# A nanobody against a RelE/ParE family toxin

The target was a type II toxin-antitoxin system toxin of the RelE/ParE family, from Verrucomicrobiota, possibly represented here by a single domain. The site combined exposed β-strands with neighbouring helices, presenting hydrophobic side chains bordered by charged ones.

Target sequence: MGGSPGPRSSTRMSWLLLVRPRVEQDLAEARDWYEAQVPGLGGDFLDEVAKVMELLATDPGRPPFYYRGFRRVLLRRFPYKVFYRVEGERVIVFRVLHGRRDHPRWLHGSHPHV

Starting binder, a nanobody (VHH): QVQLQESGGGLVQAGGSLRLSCTYSGQISEFAQFGWFRQAPGKERETVATIGLRLDVTQYADAVKGRFTISRDNAKDTVYLEMNSLKPEDTAVYYCASASRSSGYFNLDNWGQGTQVTVSS

Folding the sequences together gives this model.
Amino acid sequence: MGGSPGPRSSTRMSWLLLVRPRVEQDLAEARDWYEAQVPGLGGDFLDEVAKVMELLATDPGRPPFYYRGFRRVLLRRFPYKVFYRVEGERVIVFRVLHGRRDHPRWLHGSHPHV
Amino acid sequence: QVQLQESGGGLVQAGGSLRLSCTYSGQISEFAQFGWFRQAPGKERETVATIGLRLDVTQYADAVKGRFTISRDNAKDTVYLEMNSLKPEDTAVYYCASASRSSGYFNLDNWGQGTQVTVSS
């Protein structure tokens, strides 16, 4: 008995993407810094973050583990990384940090700025 | 504080369409997340769809994918849920809610009064 070539379910997995409050500060600080360099660049930065967030909402398990259950993914155009965890049906973004902040000490209360 | 007001519910035949609106006011982060939730009689509240105001990332429950669309109009301080191909199983009170600023999770502290959607066969 031959089955269908693919599964019957949607091709898109359903996760609830949530952003921890500290991330709002991370985003605002980076956006404001880029905007001060070049008008419009802050918006470009946030648009890239949104593209990454959308990827995480569809396939959060693809990026590899980084440290103690955290995963990370890099922005393409900006030297920033998105750190998140998968907890049940939720994808929880904890930080959006400049690439030089790729040390795990931010997990233990260190200040987020380089 | 955030205040939320839903509208646009009603009675519709199966296969029909409705658009729900959620107008919000109060202190709103530009990165706020909003969601539509629903509760049928005798059932637990369930997530329908979510959206971010600046990070325009949308998410949908499996049961509504391809039929419902969440969107926003920041100039009108409004989040929408466009519901197409409605089924009797979509009958519920629909609530708009905002994510908790302290935890980042949706809890019942920041949701509206609800709007009834009834889908008849």

Residues are numbered sequentially along each chain, without an antibody numbering scheme. Nothing here was measured; all structures and effects are predictions. Every change was made in the binder, and each mutant was built from and compared with the best design so far, called the template.

## F31Y

Against the template, the F31Y mutant lost heavily on predicted affinity. In CDR1, F31 had rested against target residues E24, L27, A28 and L46, whereas the mutant could not be placed with confidence. Tyrosine adds only a hydroxyl, so this largely nonpolar helical surface may have lacked room or a hydrogen-bonding partner for it.

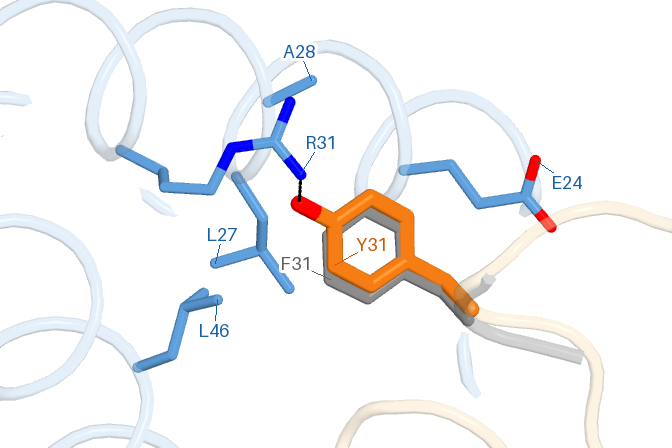
F31Y beside target E24, L27, A28, R31 and L46, with the old side chain gray, the new one orange and target residues blue. Dashes in these pictures mark polar contacts in a single prediction; the text follows the consensus of the predictions, so the two can differ.

## E30G + S103D

Judged against the template, E30G + S103D conferred greatly diminished predicted binding. E30 in CDR1 had formed a salt bridge with target R31, and S103 in CDR3 a backbone hydrogen bond to target R20. No reliable pose emerged for the mutant. Losing the salt bridge or disturbing CDR3 could each have contributed, but the changes were not tested separately.

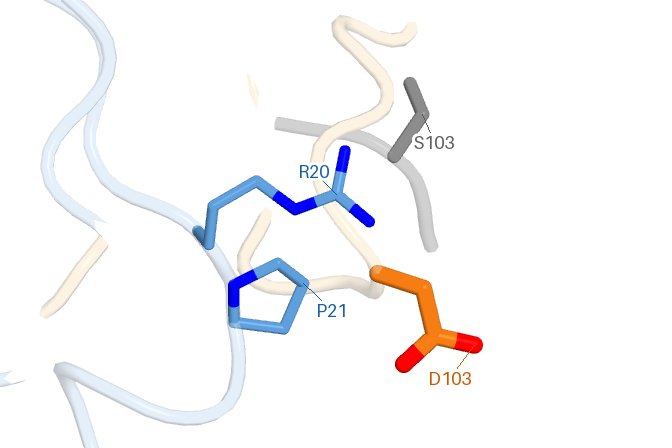
S103D near target R20 and P21, with the mutant laid onto the template's pose.

## S102T

For the S102T mutant, modelled binding persisted essentially unchanged. Serine at this CDR3 position had grazed target P21, and threonine brushed both R20 and P21. The extra methyl group apparently mattered little at the rim of the interface.

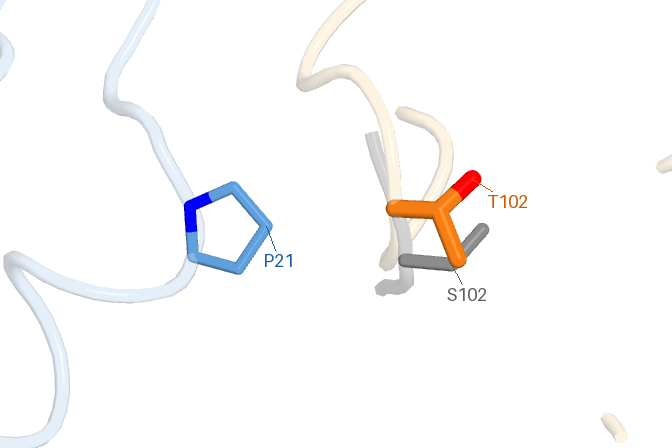
S102T beside target P21.

## L55R

When L55R was made, predicted binding went down sharply. L55 in CDR2 had nestled among target L27, L46, V49 and M53, and with arginine the binding mode became uncertain. A charged group is costly to strip of water, and this hydrophobic patch probably offered nothing in return.

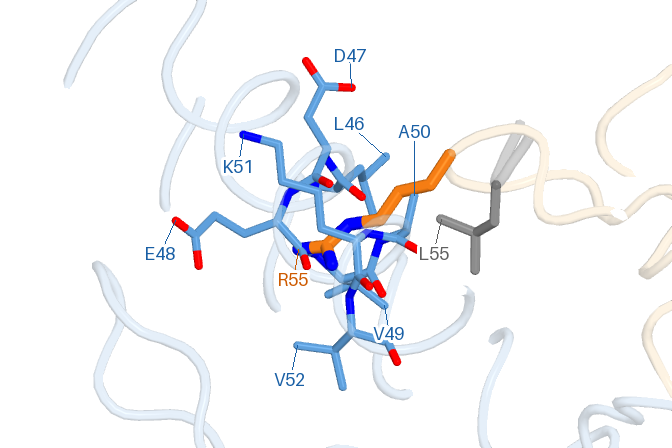
L55R near target L46, V49 and A50, with the mutant laid onto the template's pose.

## A99P

A99P was a probable improvement in binding, and the mutant became the template. Neither alanine nor proline at this CDR3 position held a persistent contact with the target, so contacts did not explain the gain. Proline restricts the backbone and may have steadied the loop in a useful shape.

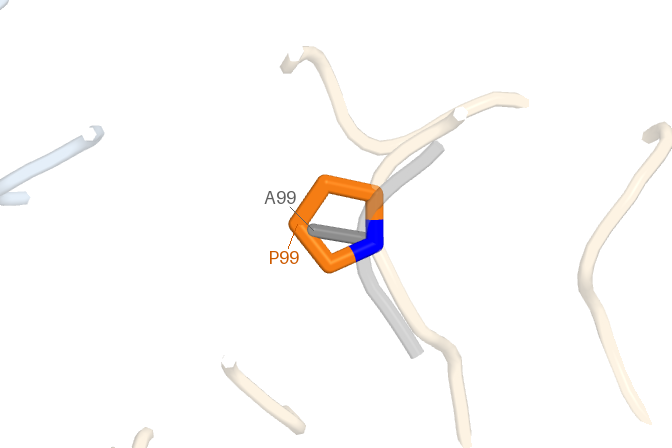
A99P, with no target residue close enough to be drawn.

## R101D

Against the new template, the R101D mutant lost on computed affinity. In CDR3, R101 had paired with target E24 in the starting design, but by now it only skimmed target P21, as did the aspartate. Elsewhere, binder Y105 lost its packing against target L18, suggesting an indirect effect through the loop.

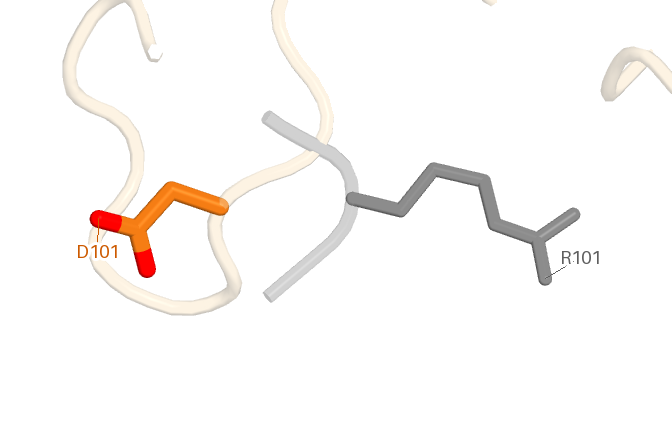
R101D, with no target residue near enough to appear.

## G104Y

Compared with the template, G104Y conferred diminished predicted binding. Glycine in CDR3 had lain lightly against target L18, V19 and P21, while tyrosine packed against R20, P21, I92 and P112. The added contact did not pay, perhaps because the loop relied on a backbone conformation that glycine adopts more easily.

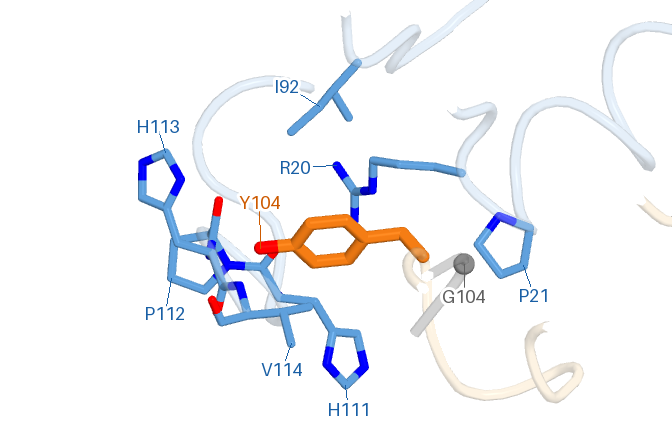
G104Y among target R20, P21, I92 and P112.

## V57R

For the V57R mutant, binding probably deteriorated. V57 in CDR2 had lain against target A50 and E54. Arginine formed a salt bridge with E54, but the A50 contact disappeared and the binder took a different pose. The ion pair apparently did not make up for the fit of a compact nonpolar side chain.

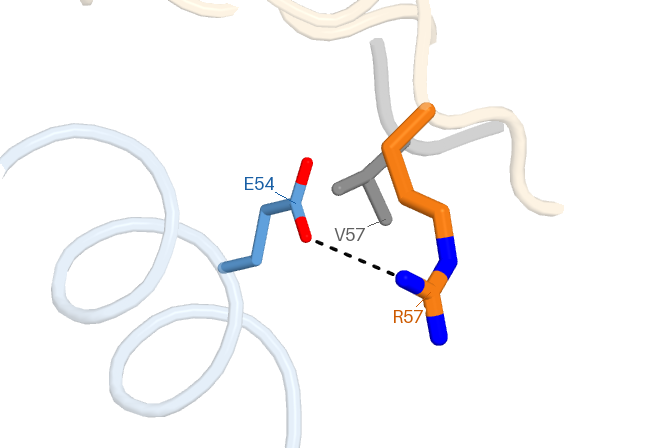
V57R beside target E54, with the template laid onto the mutant's pose.

## Q59Y + S102W

With Q59Y + S102W, predicted binding stayed about where it was. Q59 in CDR2 had touched target L16, L17 and A57 and hydrogen-bonded to the L17 backbone; tyrosine gave up that bond and packed against W15 and L16. In CDR3, W102 leaned on target R20, where serine had only grazed P21.

Binder R54 also gained a hydrogen bond to the backbone of target G43, while binder Y105 lost contact with target L18. Gains and losses may have cancelled, and the template was retained.

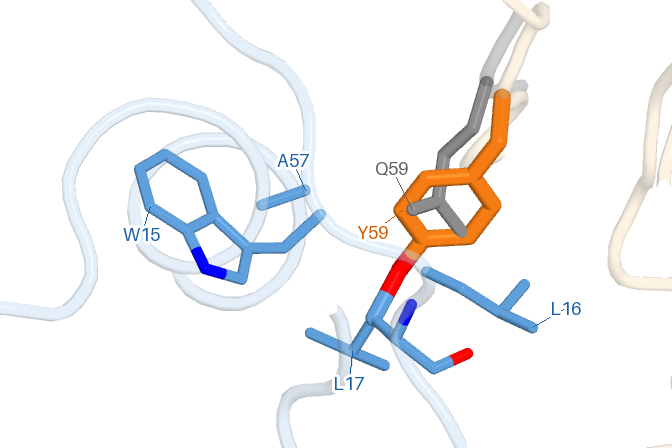
Q59Y beside target W15, L16, L17 and A57.

## N107S

N107S was a probable impairment of binding. Neither asparagine nor serine at this CDR3 position engaged the target consistently, leaving the loss unexplained by contacts. The shorter side chain may have supported the loop less well.

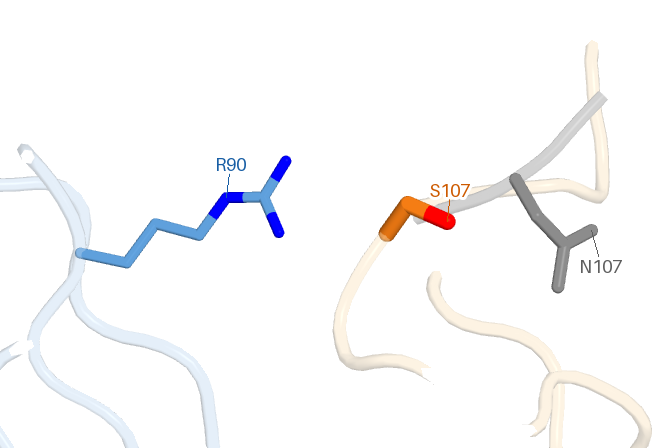
N107S near target R90, with the template laid onto the mutant's pose.

## R54I + Y105F

Against the template, the R54I + Y105F mutant lost on modelled affinity. R54 in CDR2 had packed against target L46 and formed a salt bridge with D47; isoleucine kept only a glancing contact with L46. In CDR3, phenylalanine retained tyrosine's packing with target L18, R90 and I92.

Binder T50 and L55 also parted from target L16 and A50, respectively. The visible losses clustered in CDR2, although a cost from removing the tyrosine hydroxyl could not be excluded.

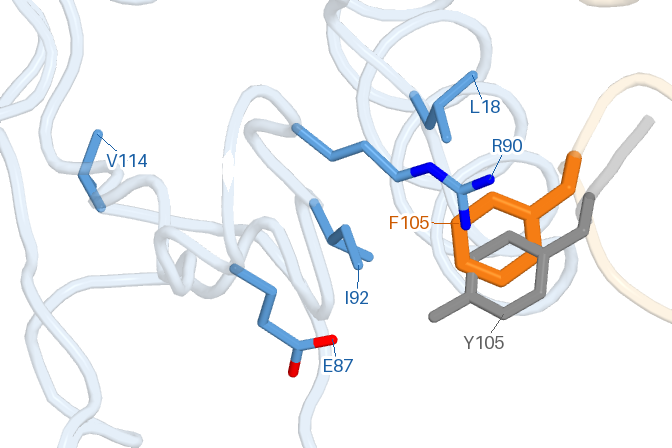
Y105F beside target L18, R90 and I92.

## L55N

Judged against the template, L55N conferred much weaker predicted binding. The CDR2 leucine had contacted target L27, L46, V49, A50 and M53, whereas the mutant had no dependable pose. Asparagine is neutral and close to leucine in size, yet it fared badly, as arginine had. The likely requirement was therefore hydrophobicity itself.

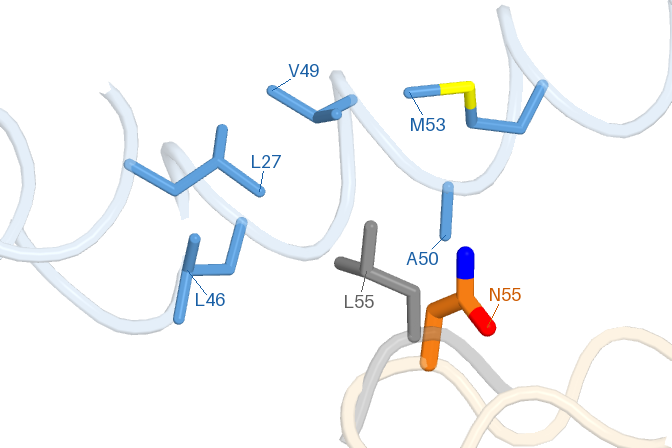
L55N near target L27, L46, V49, A50 and M53, with the mutant laid onto the template's pose.

## S102R

For the S102R mutant, binding probably remained much the same. Like serine, arginine made only passing contact with target P21. Together with the threonine result, this suggested a tolerant CDR3 position whose side chain stayed mostly in solvent.

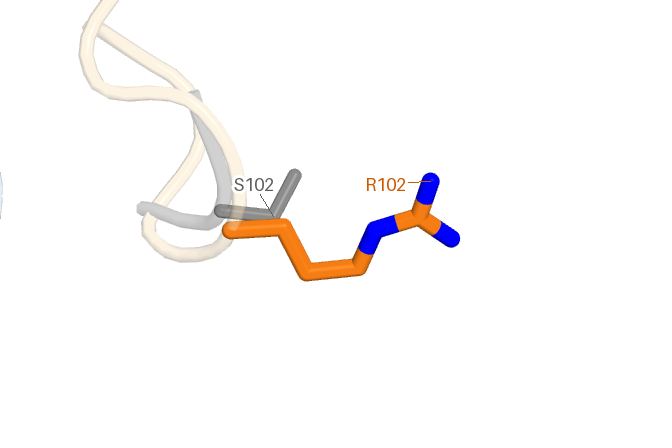
S102R, with no target residue within drawing range.

## G52L

When G52L was made, predicted binding went up greatly, and the mutant became the template. Glycine in CDR2 had made no lasting contact, whereas leucine packed against target V19 and M53. It probably filled a hydrophobic gap between strand and helix.

The surrounding contacts shifted too. Binder S29 settled against target E24, binder F106 met target R20, and binder Q59 gained a hydrogen bond to the backbone of target W15. Binder T50 and Q59 lost their packing with target L16, and binder L55 with target A50.

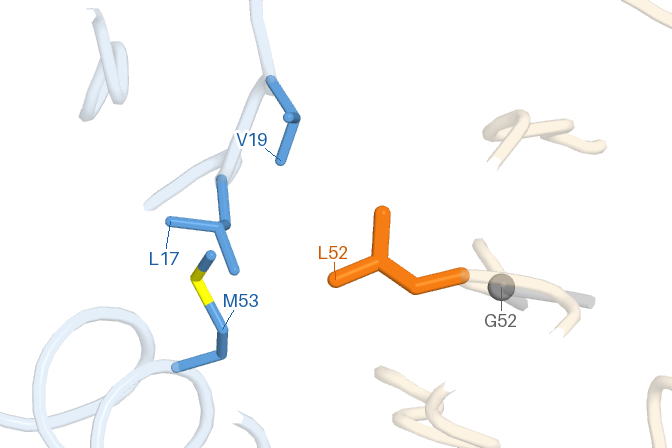
G52L beside target L17, V19 and M53.

## Q33R

Q33R was a probable impairment of binding, and a large one. Q33 in CDR1 had hydrogen-bonded to the backbone of target L17 and touched L18. Arginine instead formed a salt bridge with target E54, in an altered pose. Glutamine's amide can both donate and accept hydrogen bonds, which suits an exposed strand edge; the longer, charged arginine probably could not fit the same way.

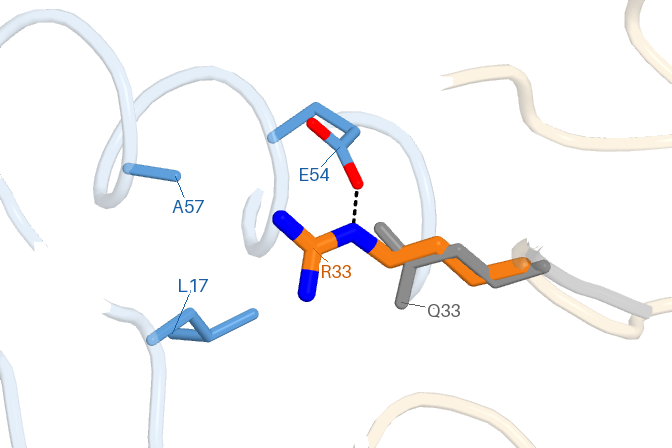
Q33R near target L17, E54 and A57, with the template laid onto the mutant's pose.

## N107Q

Against the template, the N107Q mutant roughly tied on predicted affinity and was not carried forward. N107 in CDR3 now packed against target L18, a contact that glutamine did not hold. Binder F31, L55 and Y105 gained packing with target R31, A50 and I92, respectively, while binder Q59 lost its bond to target W15 and binder F106 left target R20. These shifts may have balanced out.

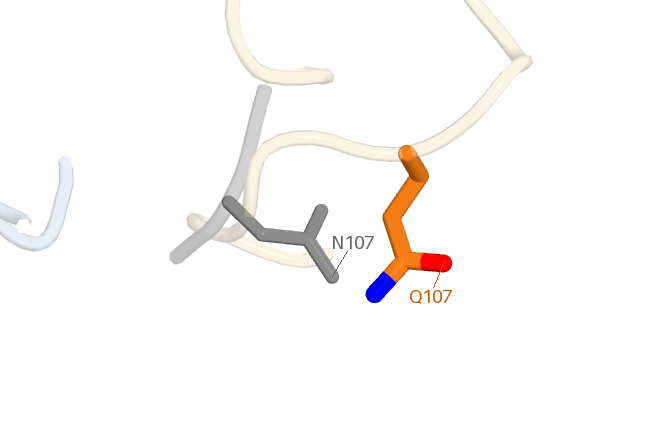
N107Q, with the template laid onto the mutant's pose and no target residue close enough to be drawn.

## R101D + L108F

Judged against the template, R101D + L108F conferred improved predicted binding, and both CDR3 changes were kept. R101 had had no stable partner, but D101 formed a salt bridge with target R20. F108 extended leucine's contact with target L18 to include L16. Binder P99 also packed against target L18, and binder Y105 gained packing and a hydrogen bond with target R90.

R101D alone had been unfavourable in an earlier template, where it formed no salt bridge. Its effect may have depended on its surroundings, or L108F may have outweighed it; neither change could be credited alone.

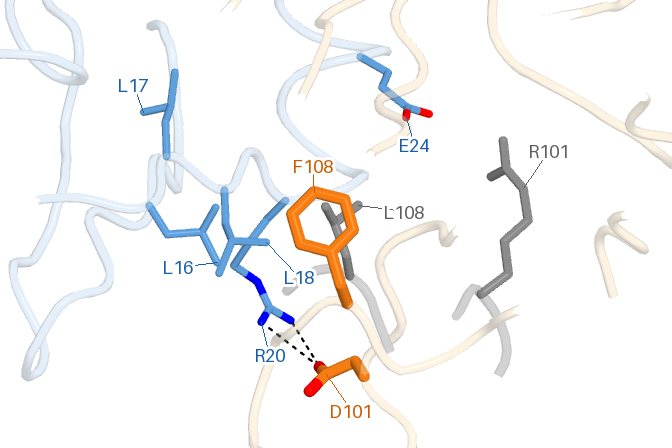
R101D + L108F beside target L16, L18, R20 and E24.

## The final design

The best design overall carried G52L + A99P + R101D + L108F. It had a confidently modelled interface and was predicted to bind far better than the starting nanobody.

Final sequence: QVQLQESGGGLVQAGGSLRLSCTYSGQISEFAQFGWFRQAPGKERETVATILLRLDVTQYADAVKGRFTISRDNAKDTVYLEMNSLKPEDTAVYYCASPSDSSGYFNFDNWGQGTQVTVSS

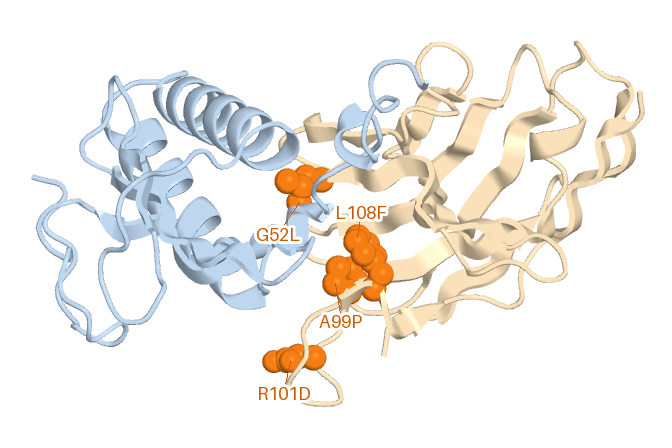
The final complex, with the target pale blue, the binder pale orange and side chains that differ from the start as orange spheres.

## What this target wants from a binder

The predictions favoured hydrophobic side chains over the target's helices: phenylalanine at binder position 31, leucines at 52 and 55, and compact valine at 57. Together these covered target L27, L46, V49 and M53 and reached V19 on the adjoining strand.

Along that strand, the preferred design used binder Q33 and Q59 to hydrogen-bond to the backbone, although Q59 was replaceable in one double mutant. Binder F106 and F108 covered target L18, and binder Y105 engaged target R90. Salt bridges joined binder E30 to target R31 and binder D101 to target R20, but their separate worth was not established. Within CDR3, the predictions favoured proline at 99, glycine at 104 and an amide side chain at 107, while position 102 was permissive.

The changes to avoid, according to the predictions, were polar or charged residues at binder position 55, a ring hydroxyl at 31, and arginine at 33 or 57. Both arginines paired with target E54, yet each came with a different pose and weaker predicted binding.